Client: The target is a bacterial gamma-butyrobetaine hydroxylase-like N-terminal domain-containing protein: MPTPTNIYPIDANTIGIEWDDGRQTKYALRNLRGSCRCAVCVNEVTGQRVVFPEHIPENIRALEARPVGRYALQFVWSDGHDSGIYTFDYLRELGKNG

The starting nanobody is: EVQLVESGGGLVQPGRSLTLSCAASGSSLSKYVNGWYRQAPGKQRELVAAISRTGANYADSVKGRFTISRDNAKNSIYLQMNSLRPEDTALYYCARFDRFRPGKAYWGQGTQVTVSS

Predicted structure:
């Protein structure tokens, strides 16, 4: 399973993730933040999304990504949100190849 | 303290070449993603090229013309810019990123590249 090695800006609104298999994926920051699956962003009973990308500030920034075990990253966002855990599989699914 | 110092910018005619250099002090570059970014007047800063242990990545607008390289012994990165175009005119910055803190990075002061007849 590929693991992330680095996270770096592409531009003001986009970050890239480099993976240990040599691939890179890119993420529009609003879309990544709006894809959070935590209990605040997704109703855990119904499975329906509560927070969408259009509800996210256009200037949202990813301040830090903390490894969780060997399978996920916990992002710390500029809007104070830090409860979202993105598995590596989910990040690879969301990302665009660069 | 980590410091990055760019050099090699200047005024050149279209079609010519320049080499930019970035020397780092206070920390090794070798374990991190290092990059060249540029900012033209009235535009946001954008990635030009990045280099890591696993390879290099380039903006589409510079592929085939620009080459990033790293010399770990000199703790320096370089940007070879060939076939320069007026749209390459910008302030060029080098940067070093912490692995998982995209909001925390070390930036140089920039070196101006101007491509004009």

Where do they meet?

Consultant: Mostly along target strands. With each chain numbered sequentially, the binder's CDR3 lies against target P4 to P9 and A62 to P67. CDR1 meets target N6 and Y8, CDR2 reaches target E18 and Q24, and the framework touches target P9 and I10. Nothing here has been made or assayed; structures and binding effects alike are predictions.

Client: With the start as incumbent, what do N57S and P102F do?

Consultant: Predicted affinity falls. In CDR2, serine keeps the hydrogen bond to target Q24 but loses the packing. In CDR3, phenylalanine extends proline's contacts with target I7 and A62 to Y8, P9 and I15. Touching more residues may not compensate for losing proline's rigidity, though either substitution could be responsible.

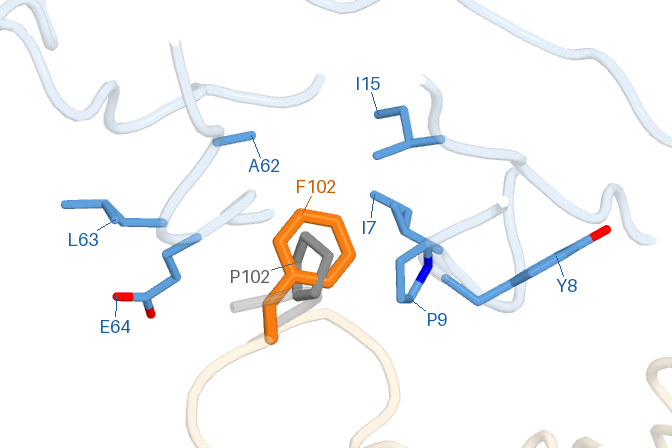
P102F near target I7, Y8, P9 and A62, with the old side chain gray, the new orange and target residues blue. In every panel, a dashed line is a polar contact in that particular model; the discussion ignores those that don't recur across predictions.

Client: What about F100Y with P102V?

Consultant: This design also lowers predicted affinity. Tyrosine hydrogen-bonds to the target's P4 backbone, but gives up packing with target T5, I7 and L73 and the backbone bond to A65. Valine retains target I7 but loses A62, suggesting a looser CDR3.

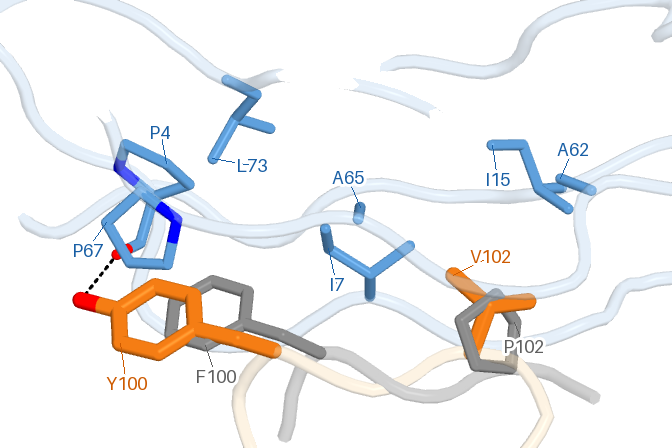
F100Y and P102V beside target P4, I7, A62 and P67.

Client: And D98S with R99L, also in CDR3?

Consultant: Predicted affinity drops. Position 98 only grazes the target either way, and leucine preserves the backbone bond to target I7. Binder F100 loses target P67, a possible indirect cost.

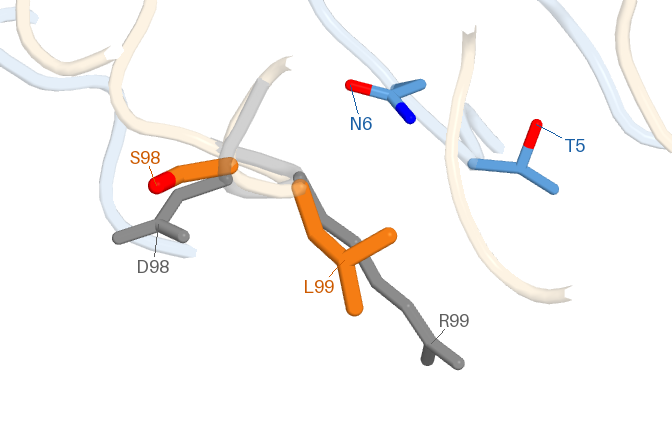
D98S and R99L near target T5 and N6.

Client: How do R99G and G103A compare?

Consultant: Predicted affinity is about level, so the incumbent stays. Glycine still bonds to target I7, an interaction needing no side chain. At 103, alanine trades a backbone bond with target L63 for packing against it.

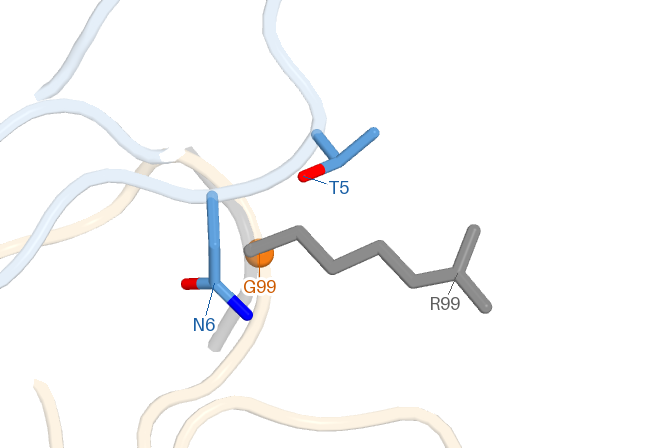
R99G beside target T5 and N6.

Client: Suppose those positions take R99E and G103W.

Consultant: Again, predicted affinity hardly moves, and neither is kept. The backbone bond to target I7 survives charge reversal. Tryptophan loses the bond to target L63 and spreads across target I15, L29, R61 and A62, without evident net benefit.

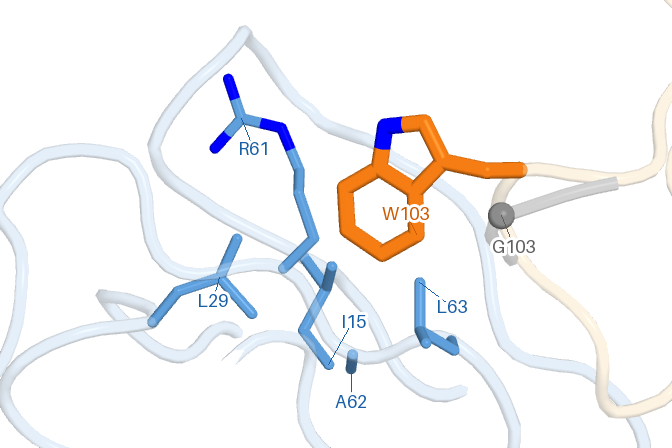
G103W among target I15, L29, R61 and A62.

Client: What happens with V33A and F100Y?

Consultant: Predicted affinity rises, making this the incumbent. In CDR1, alanine still touches target N6 and Y8, and its backbone now bonds to N6. Tyrosine bonds to target P4, this time preserving the I7 packing and A65 bond. Framework Q44 also gains target D11 and A12. Neither substitution can take sole credit.

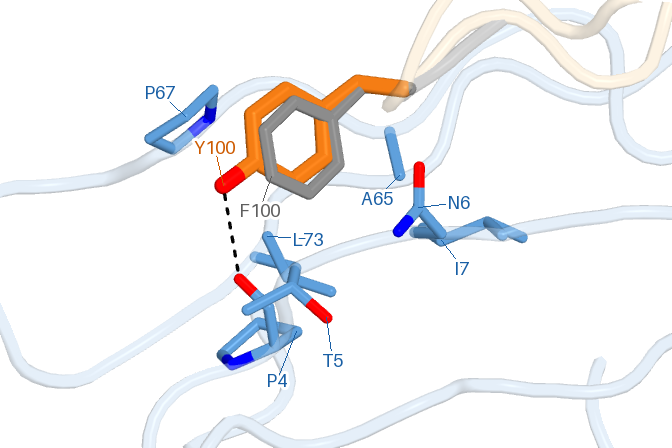
F100Y with target P4, I7, A65 and P67.

Client: From there, A56I and Y100F?

Consultant: The pair raises predicted affinity, and both carry forward. Phenylalanine gives up the bond to target P4 and regains packing with T5. Isoleucine only brushes target Q24, where alanine had no stable contact, but binder T54 and N57 gain hydrogen bonds to target T5 and Y8 respectively. CDR2 may be better seated.

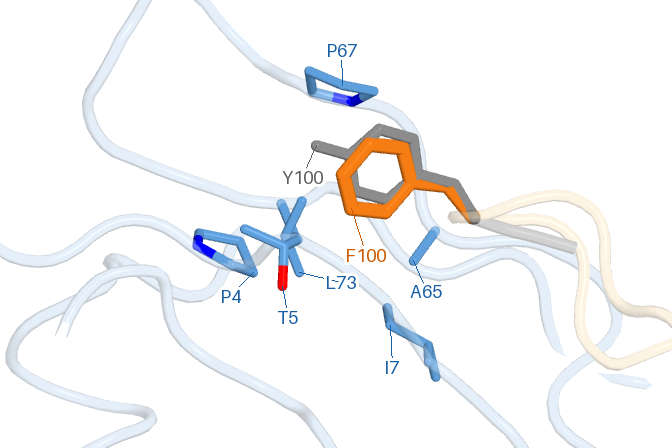
Y100F with target P4, T5, I7 and P67.

Client: What of A33L and R101Y?

Consultant: Predicted affinity holds roughly steady, leaving the incumbent in place. Leucine touches target N6 and Y8, as alanine does. In CDR3, tyrosine rests against target E64 but cannot form arginine's salt bridge, so that charge pair may be dispensable or its loss offset.

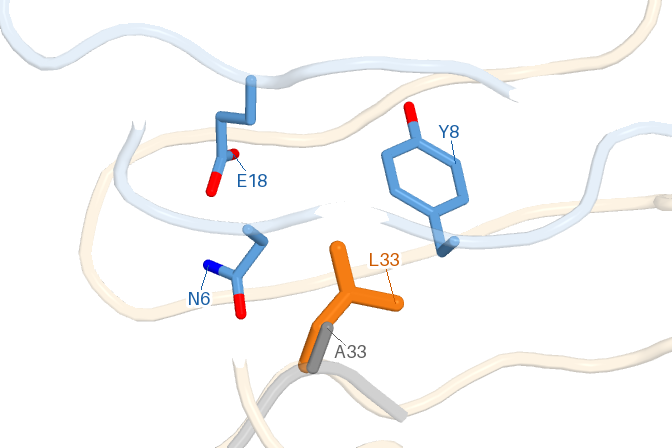
A33L near target N6, Y8 and E18.

Client: And A33V with I56T?

Consultant: Here predicted affinity falls. Valine keeps target N6 and Y8, and threonine still skims Q24, so direct contacts explain little. Binder T54 loses target T5, but it also does in the previous design without a net penalty.

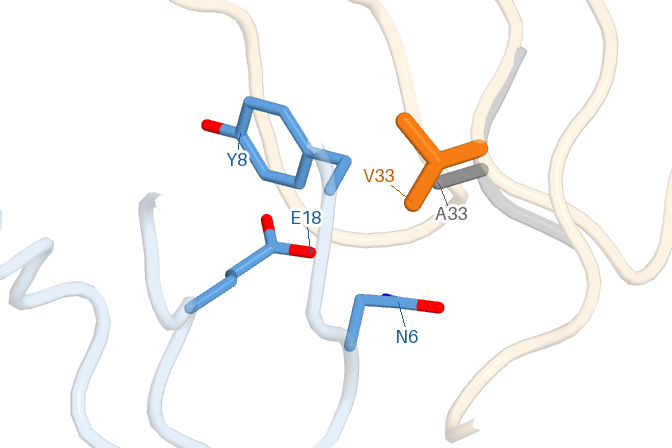
A33V near target N6, Y8 and E18.

Client: Within CDR2, what do T54S and N57D give?

Consultant: A steep fall in predicted affinity. Serine touches target E18 but lacks threonine's hydrogen bonds to T5 and E18. Aspartate adds a salt bridge to target K26, yet binder A33 and A50 both lose target Y8. Those losses plausibly outweigh the new charge pair.

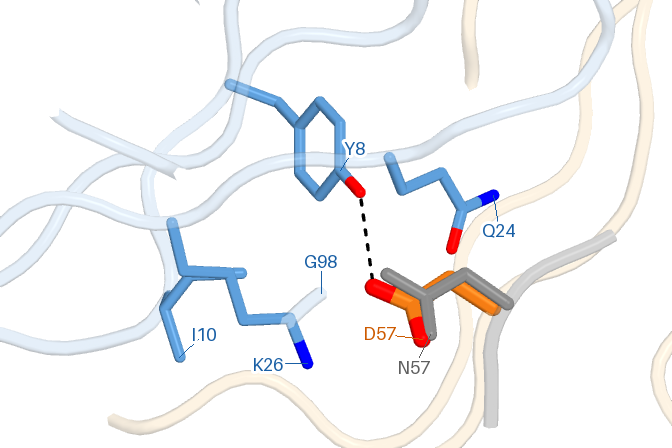
N57D among target Y8, Q24 and K26.

Client: How about G103A with A105G?

Consultant: Predicted affinity rises, and this design becomes the incumbent. Alanine again swaps the backbone bond to target L63 for packing, while 105 makes no lasting contact before or after. Binder G55, N57 and F100 add contacts with target E18, Q24 and A65 respectively. Since G103A brings no gain alongside R99G, the benefit may depend on the surrounding loop.

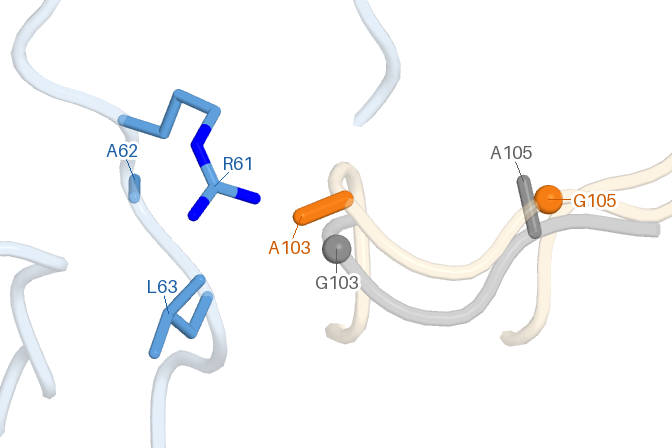
G103A and A105G with target R61, A62 and L63.

Client: What follows from A50K and F100V?

Consultant: Predicted affinity falls sharply. In CDR2, lysine keeps target Y8 and adds a salt bridge to E18. Valine, however, only grazes target I7, A65 and P67, losing phenylalanine's broad packing and backbone bond. It is probably too short for this largely nonpolar patch, though lysine may contribute.

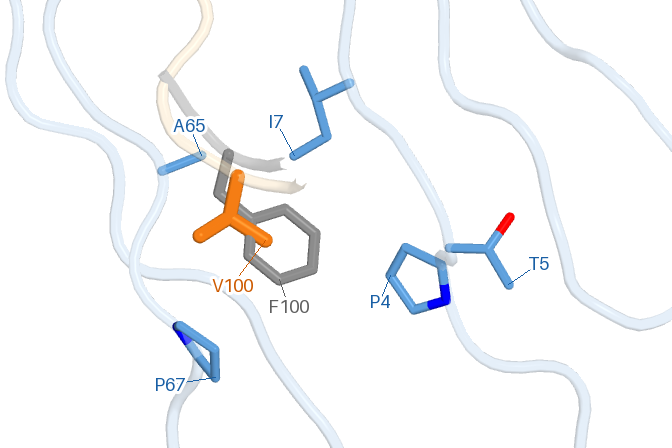
F100V facing target I7, A65 and P67.

Client: And S52Y with D98F?

Consultant: The loss in predicted affinity is large. Tyrosine replaces serine's hydrogen bond to target E18 with bonds to Y8 and Q24, while binder A33 and A50 lose target Y8. Position 98 remains peripheral. The ring at 52 may crowd its neighbours off the strand.

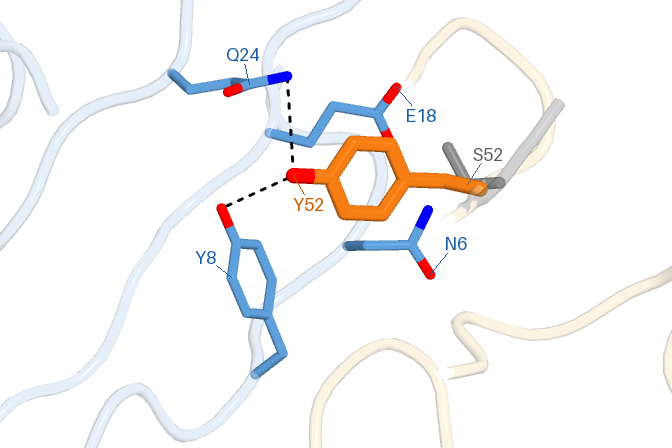
S52Y among target Y8, E18 and Q24.

Client: What about S52R with G55T?

Consultant: Predicted affinity ends up far lower. Despite its positive charge, arginine loses the bond to target E18 and lies against N6. Threonine bonds to and packs against target E18, replacing glycine's backbone bond. Binder A33 and A50 again lose their packing, consistent with too much bulk in CDR2.

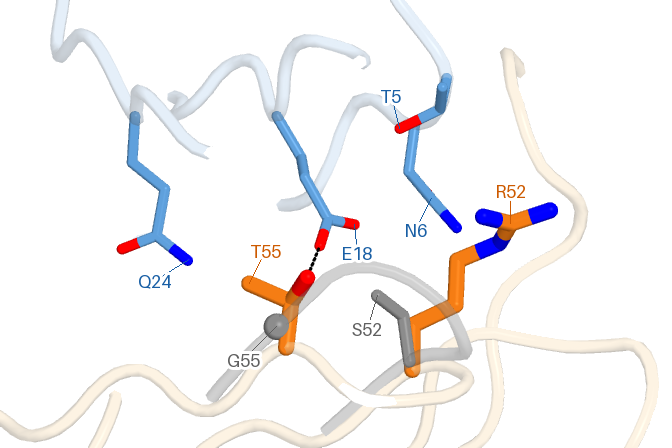
S52R and G55T near target N6 and E18.

Client: How do N57P and F100L fare?

Consultant: They cut predicted affinity heavily. Proline touches target Y8 and Q24 but cannot reproduce asparagine's hydrogen bonds to them. Leucine holds target I7, P67 and the A65 bond, but misses P4 and T5. Binder A33, A50 and F97 lose target Y8, so both loops may be involved.

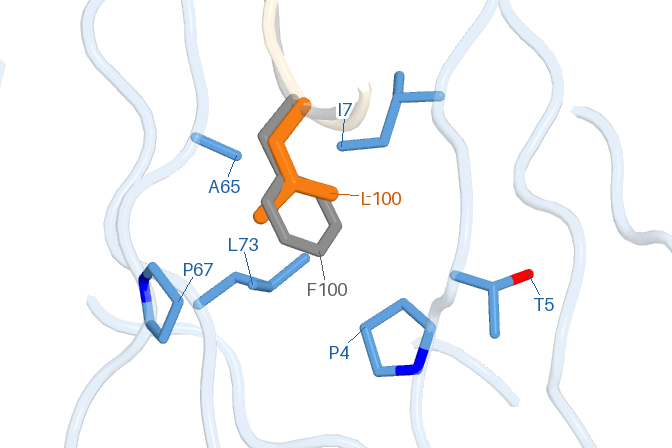
F100L with target P4, T5, I7 and P67.

Client: And A33G with P102G?

Consultant: Predicted affinity plunges. G33 scarcely reaches target N6 and loses Y8, while G102 surrenders proline's packing with target I7, Y8 and A62. Even binder R99's backbone bond to target I7 disappears. Glycine probably removes both contact surface and backbone restraint.

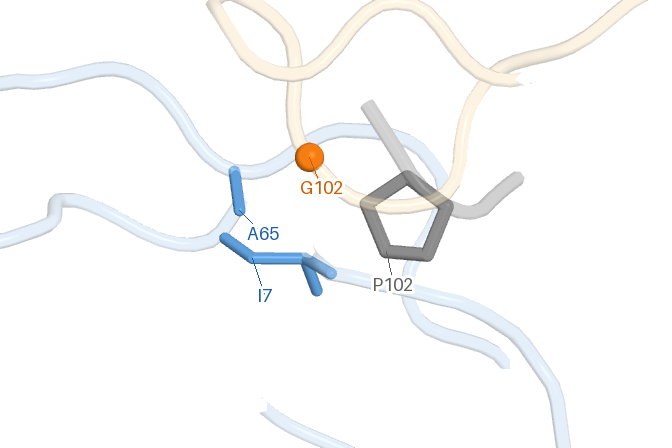
P102G near target I7 and A65, with the old binder overlaid on the new pose.

Client: Which design is best overall?

Consultant: The incumbent carrying V33A, A56I, G103A and A105G, with predicted affinity far above the start and a confidently modelled interface: EVQLVESGGGLVQPGRSLTLSCAASGSSLSKYANGWYRQAPGKQRELVAAISRTGINYADSVKGRFTISRDNAKNSIYLQMNSLRPEDTALYYCARFDRFRPAKGYWGQGTQVTVSS

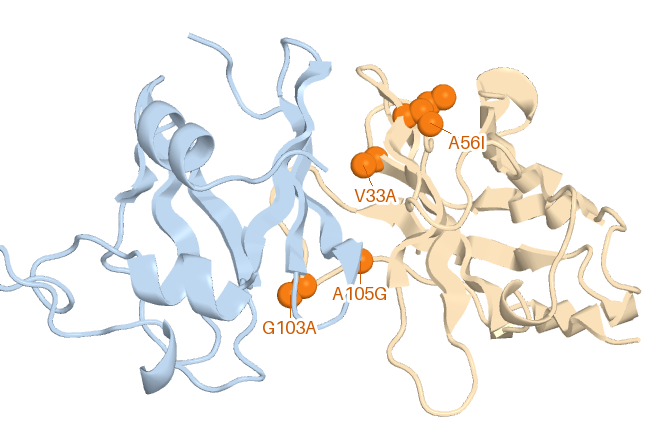
The whole complex, target pale blue and binder pale orange, with side chains differing from the start as orange spheres.

Client: So what does this target want from a binder?

Consultant: The predictions favor backbone bonds along its strands, from binder L47, R99 and F100 to target I10, I7 and A65 respectively, supported by nonpolar packing. That means an aromatic ring at binder 100, proline at 102, and Y37 and F97 against target P9. Binder 99 tolerates varied side chains, and A103 does well together with G105.

In CDR2 they favor compact hydrogen-bonding residues, S52, T54 and N57, facing target T5, Y8, E18 and Q24, with binder I56 alongside. Alanines at binder 33 and 50 suit target Y8, although leucine appears tolerated at 33.

Because substitutions come in pairs, these preferences are inferences. The predictions argue against bulk at binder 52, smaller aliphatic residues at 100, glycine at both 33 and 102, and new salt bridges gained at the expense of existing packing.